Designing a minibinder against a Sphingomonadaceae VRR-NUC domain-containing protein

Target sequence: MNMFAALETPLTDEPWHIDPRDRDPRSEDERVAAALRMAHMICPAVDIVAIPNAGRRSRWEANARKREGMKAGALDWVVTWRPHLGDRGVAYVEWKDGTGTPDANQRDRLNMLFRMGHHVGVFRREDSFFAWLRALGAPFVDRVGRL

Starting binder, 81 residues: MLEEVKKEFFEFLDKAYEANKDRPEIVNLIHRLIEMVKKDKNGQHFREIFIMIGFMLGDAFTKEELKELGKKVDKAVEEEQ

Predicted starting complex, target first:
């Protein structure tokens, strides 16, 4: 927690969660796909919607996407569940592979959403994401149907 | 080794079934996990299956039991390289 956490968390001047870098060679897309497969079984009452990212093919396409409300640094997911005990049941999630980090635009958006009071986090590992989601109070299948 | 981990998965899932057999939604998920174990020929989804056992069925096990299974899963996945 102390000095090792500071070294493992490369720049947390920021108050939101970010997984430490790892040596797992899986791509970001592979990690996202695995998280989705697991979420379907672990927490089926949680909705996960991918936020579209603008293509980088041309300046013309980027401008068209901007007019449609797409923003630089948009995060990967909006995650929602039934509100409970004052929690709105909304979280914003960014995925990275083992070495990737949020760019400046992503950090600005993470900070903005955090200041608004939203749950935000950057994840590299599926188990970290589910532990975080559970700690936020999202409904997991093992808890649904219990008193 | 892959076969040893599969055997452990089936033993964990059988124990979880006995603990949850009065909850049809959980039993259905256990059966789906069993099918995933059967179909996984090279351990490609072993970490995924382990994580799901922990978050879906973890109340049926002690922390030590889950830790030991996780070590075996990690070893098998590393050997598969």

The site combined a hydrophobic patch on the target (M38, M41, I42, F130, A131, F140, V141) with a charged border that included R37, D127, D142 and R146. The binder faced it mainly with its second and third helices. All structures and outcomes here were computed, and none was confirmed by experiment. Mutations always refer to the binder.

1. The first candidate carried I26L, M56A and V77I. Binder I26 had touched target V141, M56 had lain against target M41, I42 and V141, and V77 had no steady contact. The candidate scored above the start and became the current lead. L26 reached target D142 as well as V141, A56 kept only I42, and binder M36 now met target M41. A smaller residue at 56 may have let the helices settle closer, though no mutation was tested alone.

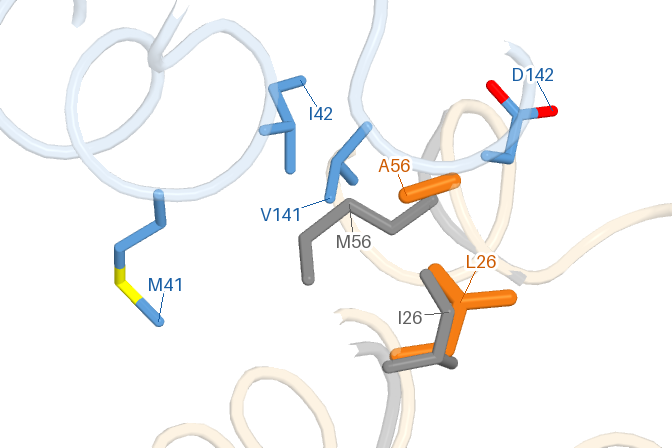
M56A and I26L near target M41, I42, V141 and D142, with old side chains gray, new ones orange and target residues blue. Each close-up shows one of several predicted models, with close polar atoms joined by dashes; the discussion ignores those that don't recur across predictions.

2. Next came L26Y, I51L and G54V. L26 had rested on target V141 and D142, I51 on target M38 and D127, and G54 had no regular partner. This candidate ranked lower than the current lead and was dropped. All three positions kept their earlier contacts or lack of them, leaving the decline unexplained.

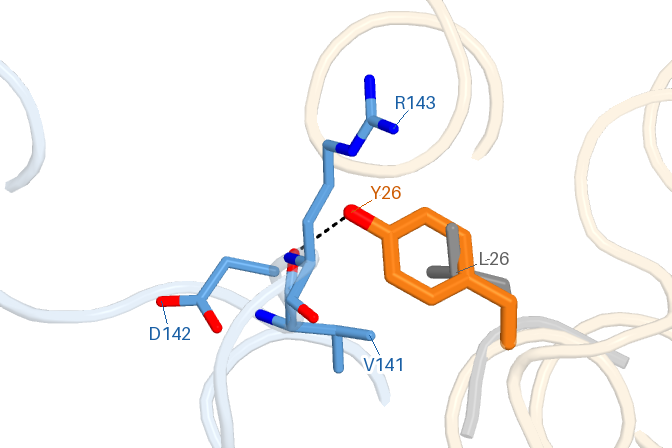
L26Y beside target V141, D142 and R143.

3. L33Y and M36I changed two residues that both leaned on target M41. The pair was computed to be strongly unfavorable, and the binder could not be placed reliably. A bulky tyrosine or a β-branched isoleucine may have fitted poorly around that methionine.

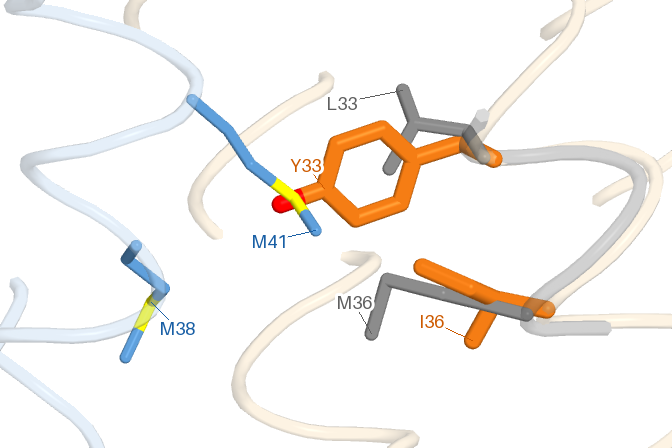
L33Y and M36I with target M38 and M41.

4. H45Y, I51K and D74W were combined. H45 had only grazed target R37, I51 had contacted target M38 and D127, and D74 lay outside the interface. The candidate scored about level with the current lead, which stayed. Y45 rested on target R37, while K51 formed salt bridges with target E126 and D127 but approached the positive target R26. Repulsion and lost hydrophobic contact may have offset the new bridges.

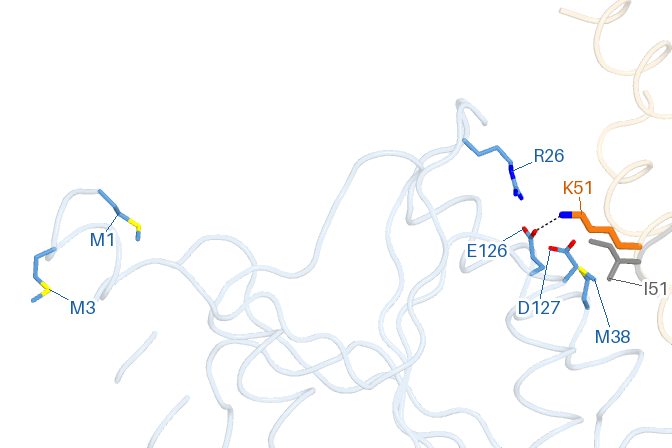
I51K among target R26, M38, E126 and D127.

5. E48L and F55L altered helix 3. E48 had formed a salt bridge with target R37 and touched A34 and M38. F55 had nestled among target D127, F130, A131 and F140, with a backbone hydrogen bond to R134. The mutations were predicted to destabilize the complex greatly, leaving no trustworthy binding mode. Leucine at 48 could not pair with arginine, a plausible cause, although F55L may have contributed.

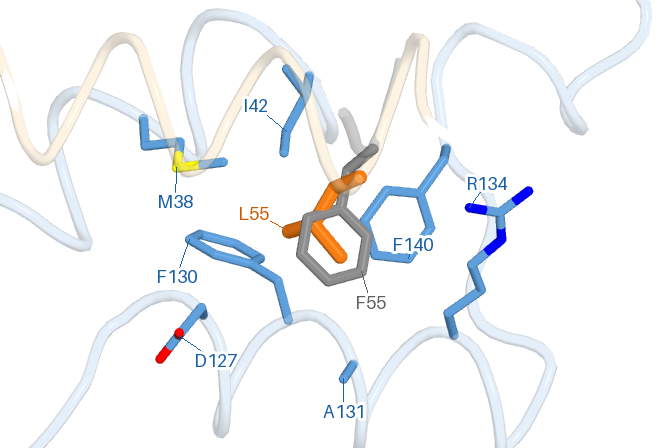
F55L amid target I42, D127, F130, A131, R134 and F140.

6. M52T shortened a side chain that had touched target M38, M41 and I42, while G54R added one where there had been no steady contact. The candidate ranked higher and became the current lead. T52 retained target M41 and I42, R54 formed a salt bridge with target D127, and binder R47 gained one with target D24. Matching these acidic groups probably helped, but the two mutations could not be credited separately.

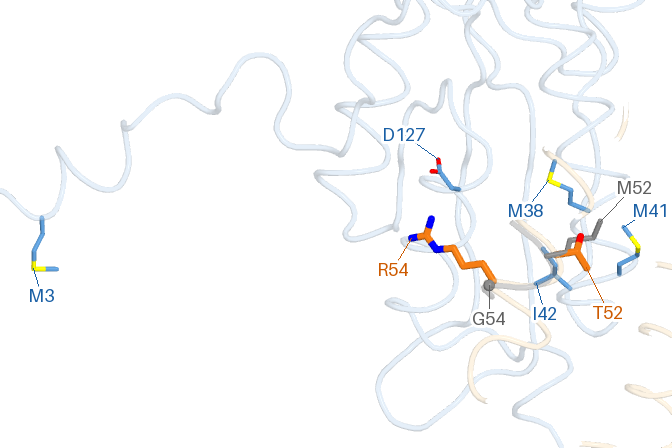
M52T and G54R near target M38, M41, I42 and D127.

7. This candidate introduced L26D, E48K and Q81N. L26 had covered target V141 and D142, E48 had paired with target R37, and Q81 had touched target P25. It scored far below the current lead, with no dependable placement. Like charges were a likely problem, since D26 would face target D142 and K48 would face target R37.

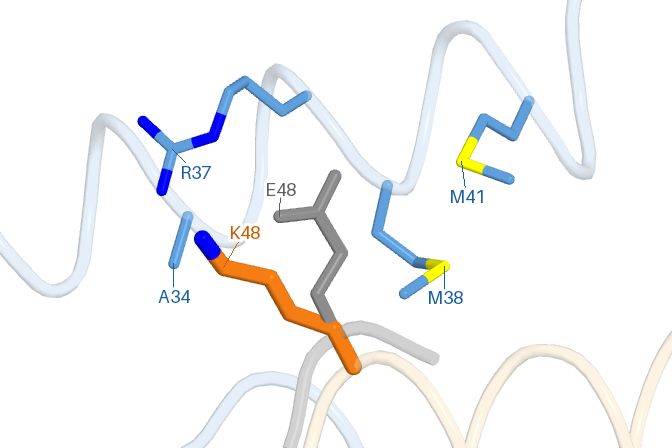
E48K with target A34, R37, M38 and M41.

8. L29M, E48I and F55I replaced, respectively, a contact with target M41, the partner of target R37, and the ring lying among target I42, F130 and F140. The combination was computed to be highly unfavorable, and its docking was uncertain. The missing carboxylate at 48 was again a suspect, though not an isolated one.

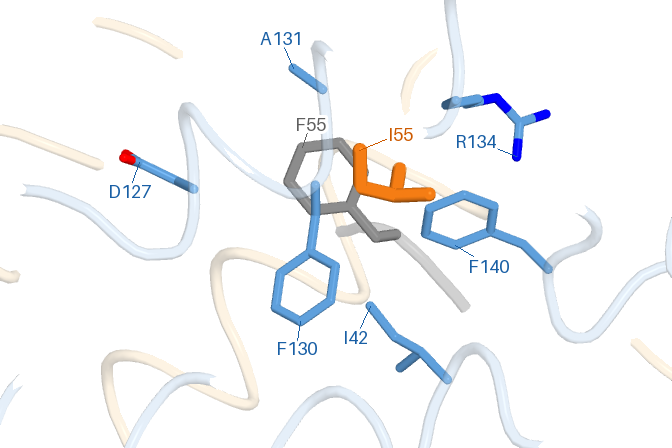
F55I surrounded by target I42, D127, F130, A131, R134 and F140.

9. E48R and D59L replaced two acidic residues. E48 had bridged to target R37, and D59 to target R143 and R146, despite lying near target D142. The candidate ranked far lower and had no reliable pose. Presumably it suffered from losing both acidic partners of these arginines and setting a positive charge against R37.

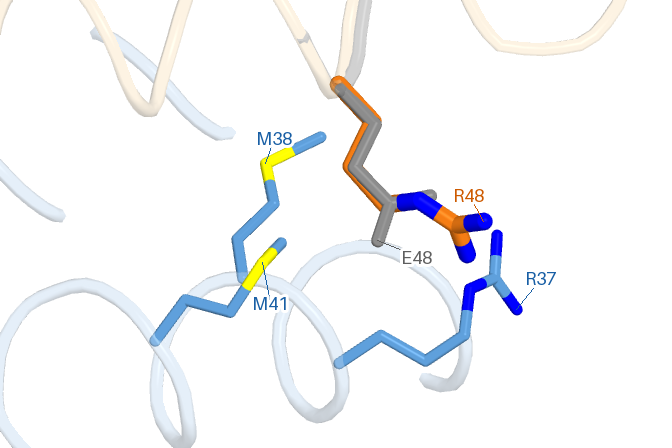
E48R near target R37, M38 and M41, overlaid on the current lead's pose.

10. R32Q, E48Y and A56D followed. R32 had lain along target M41, E48 had paired with target R37, and A56 had touched target I42. Together they were predicted to destabilize the complex severely, and no convincing arrangement emerged. Besides giving up the salt bridge, the candidate would have pressed an aspartate against a hydrophobic surface, which is usually costly.

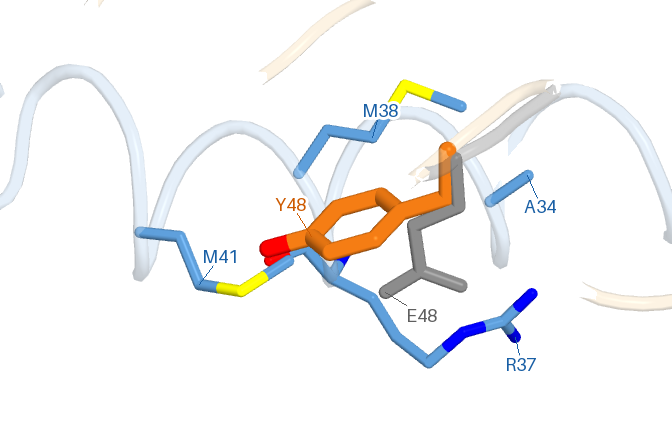
E48Y near target A34, R37, M38 and M41, superimposed on the current lead's pose.

11. R32L and T52K both changed neighbors of target M41, and T52 had also touched target I42. The result scored far below the current lead, and the binder's position was unresolved. Lysine at 52 would bury a charge where uncharged methionine and threonine had fitted, though R32L could also have mattered.

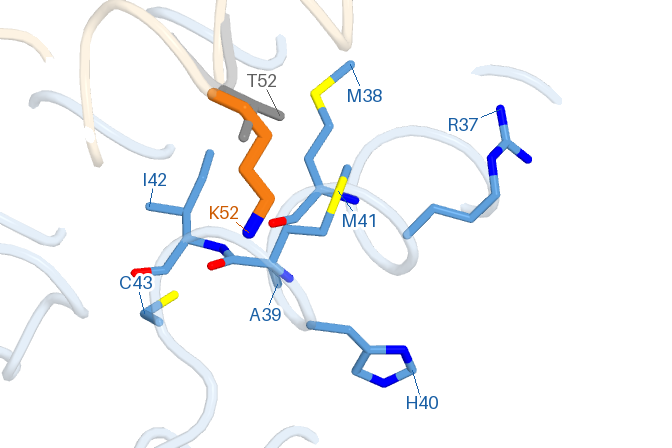
T52K beside target M38, M41 and I42, laid onto the current lead's pose.

12. H45F, T52M and F55I were applied together. H45 had lacked a steady partner, T52 had touched target M41 and I42, and F55 had filled the pocket around target F130. The ranking was essentially unchanged, and the current lead stayed. F45 met target R37, M52 regained target M38, and I55 kept target I42, F130 and F140 but lost D127 and A131. Isoleucine was therefore tolerable here, pointing to L29M or E48I as the trouble in candidate 8.

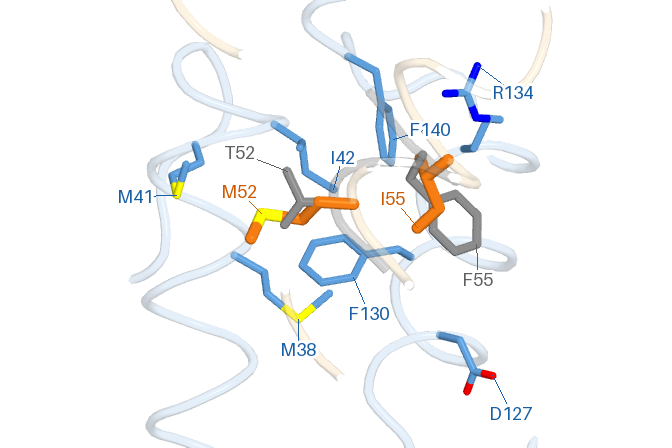
F55I and T52M with target M38, M41, I42, F130 and F140.

13. L29F and M36V replaced two residues flanking target M41. The pair was computed to be strongly unfavorable. F29 still touched that methionine, but V36 did not, and binder R32 and E48 lost it too. The larger ring, the shorter valine or both seemed to disturb the packing around M41.

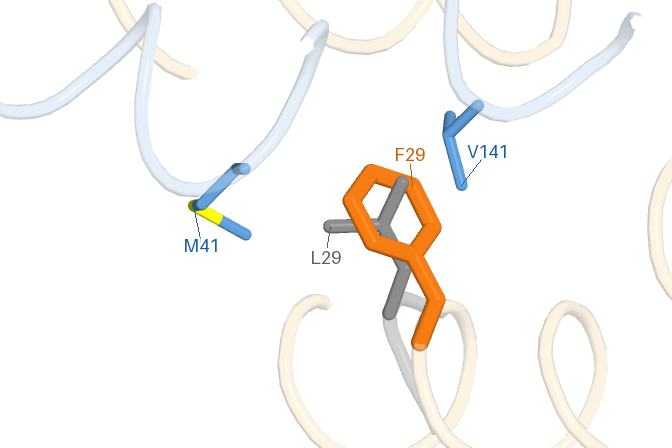
L29F next to target M41 and V141.

14. L29F was paired with F55H. L29 had rested on target M41, and F55 in the pocket around target F130. The candidate ranked far lower than the current lead. F29 added target V141 and H55 hydrogen-bonded to target D127, but H55 lost F140 and R134, and binder R47 lost its bridge to target D24. A polar ring may have suited the pocket poorly, although L29F, shared with candidate 13, could have been responsible.

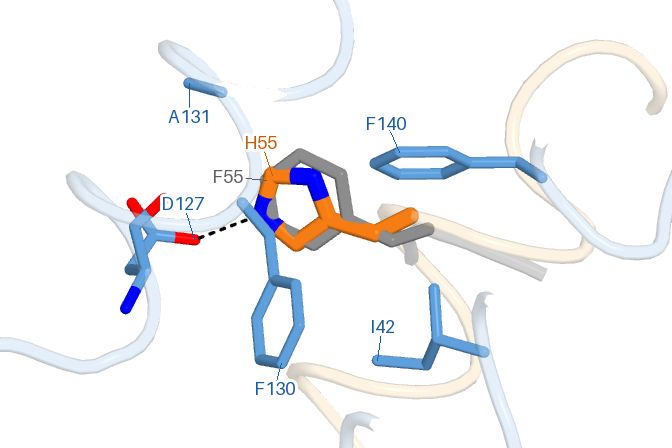
F55H among target I42, D127, F130, A131 and F140.

15. R23E and F55R came next. R23 had hydrogen-bonded to the backbone of target D142 while lying near target R146, and F55 had occupied the hydrophobic pocket. A large destabilization of the complex was predicted, with no credible pose. Glutamate could not donate that hydrogen bond, and arginine would bring charge into the pocket, so either might have done the damage.

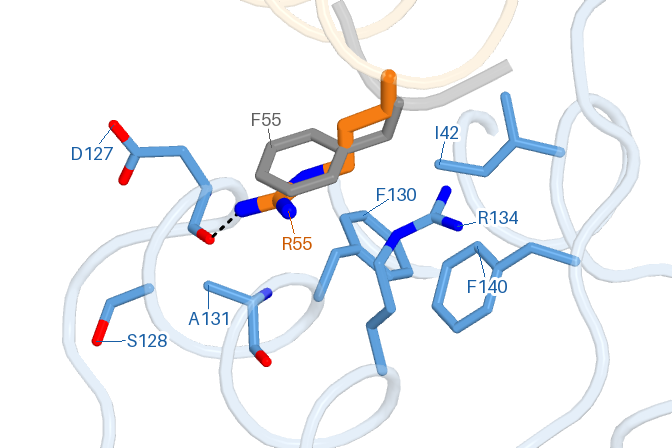
F55R amid target I42, D127, F130, A131, R134 and F140.

16. T52M and F55I were tried without H45F, replacing the threonine on target M41 and I42 and the ring beside target F130. The candidate scored on a par with the current lead, which was retained. M52 again reached target M38, and I55 held target I42, F130 and F140. The similarity to candidate 12 suggested that H45F added little.

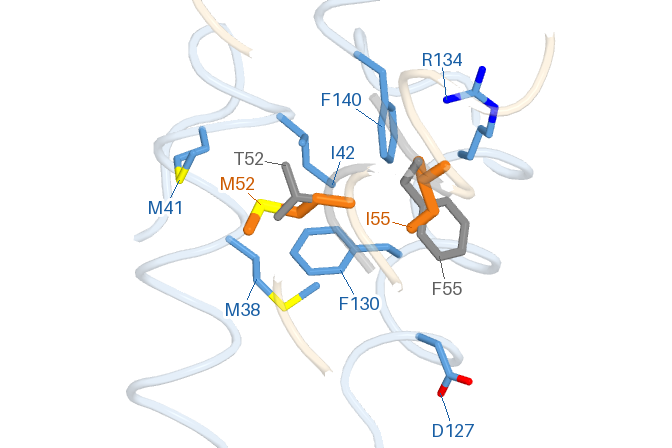
F55I and T52M against target M38, M41, I42, F130 and F140.

The best design was candidate 6, carrying I26L, M52T, G54R, M56A and V77I. It ranked far higher than the start, and its interface was predicted with confidence.

Final sequence: MLEEVKKEFFEFLDKAYEANKDRPELVNLIHRLIEMVKKDKNGQHFREIFITIRFALGDAFTKEELKELGKKVDKAIEEEQ

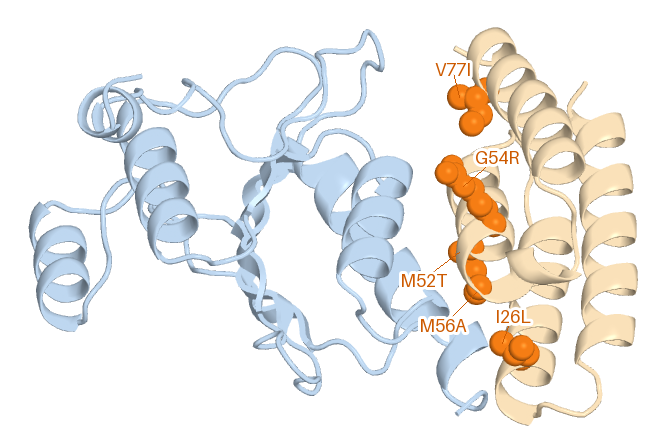
The final complex, with the target pale blue, the binder pale orange and side chains that differ from the start as orange spheres.

The predictions favored a hydrophobic center with matched charges around it, although mutations always came in groups, so single assignments remained inferences. At the center, they favored binder L29, R32 and M36 around target M41, leucine at 26 on target V141, uncharged threonine or methionine at 52, and a small alanine at 56 against target I42. The pocket at target F130 and F140 suited phenylalanine at binder position 55, or isoleucine when accompanied by M52.

At the border, they favored binder E48 opposite target R37, since every candidate that replaced it scored far lower. The best design also paired binder R54 with target D127, R47 with target D24, and D59 with target R143 and R146, while binder R23 hydrogen-bonded to the backbone of target D142. The predictions argued against losing the acid at 48, placing charge at 52, 55 or 56, and crowding target M41 with aromatic rings at 29 or 33.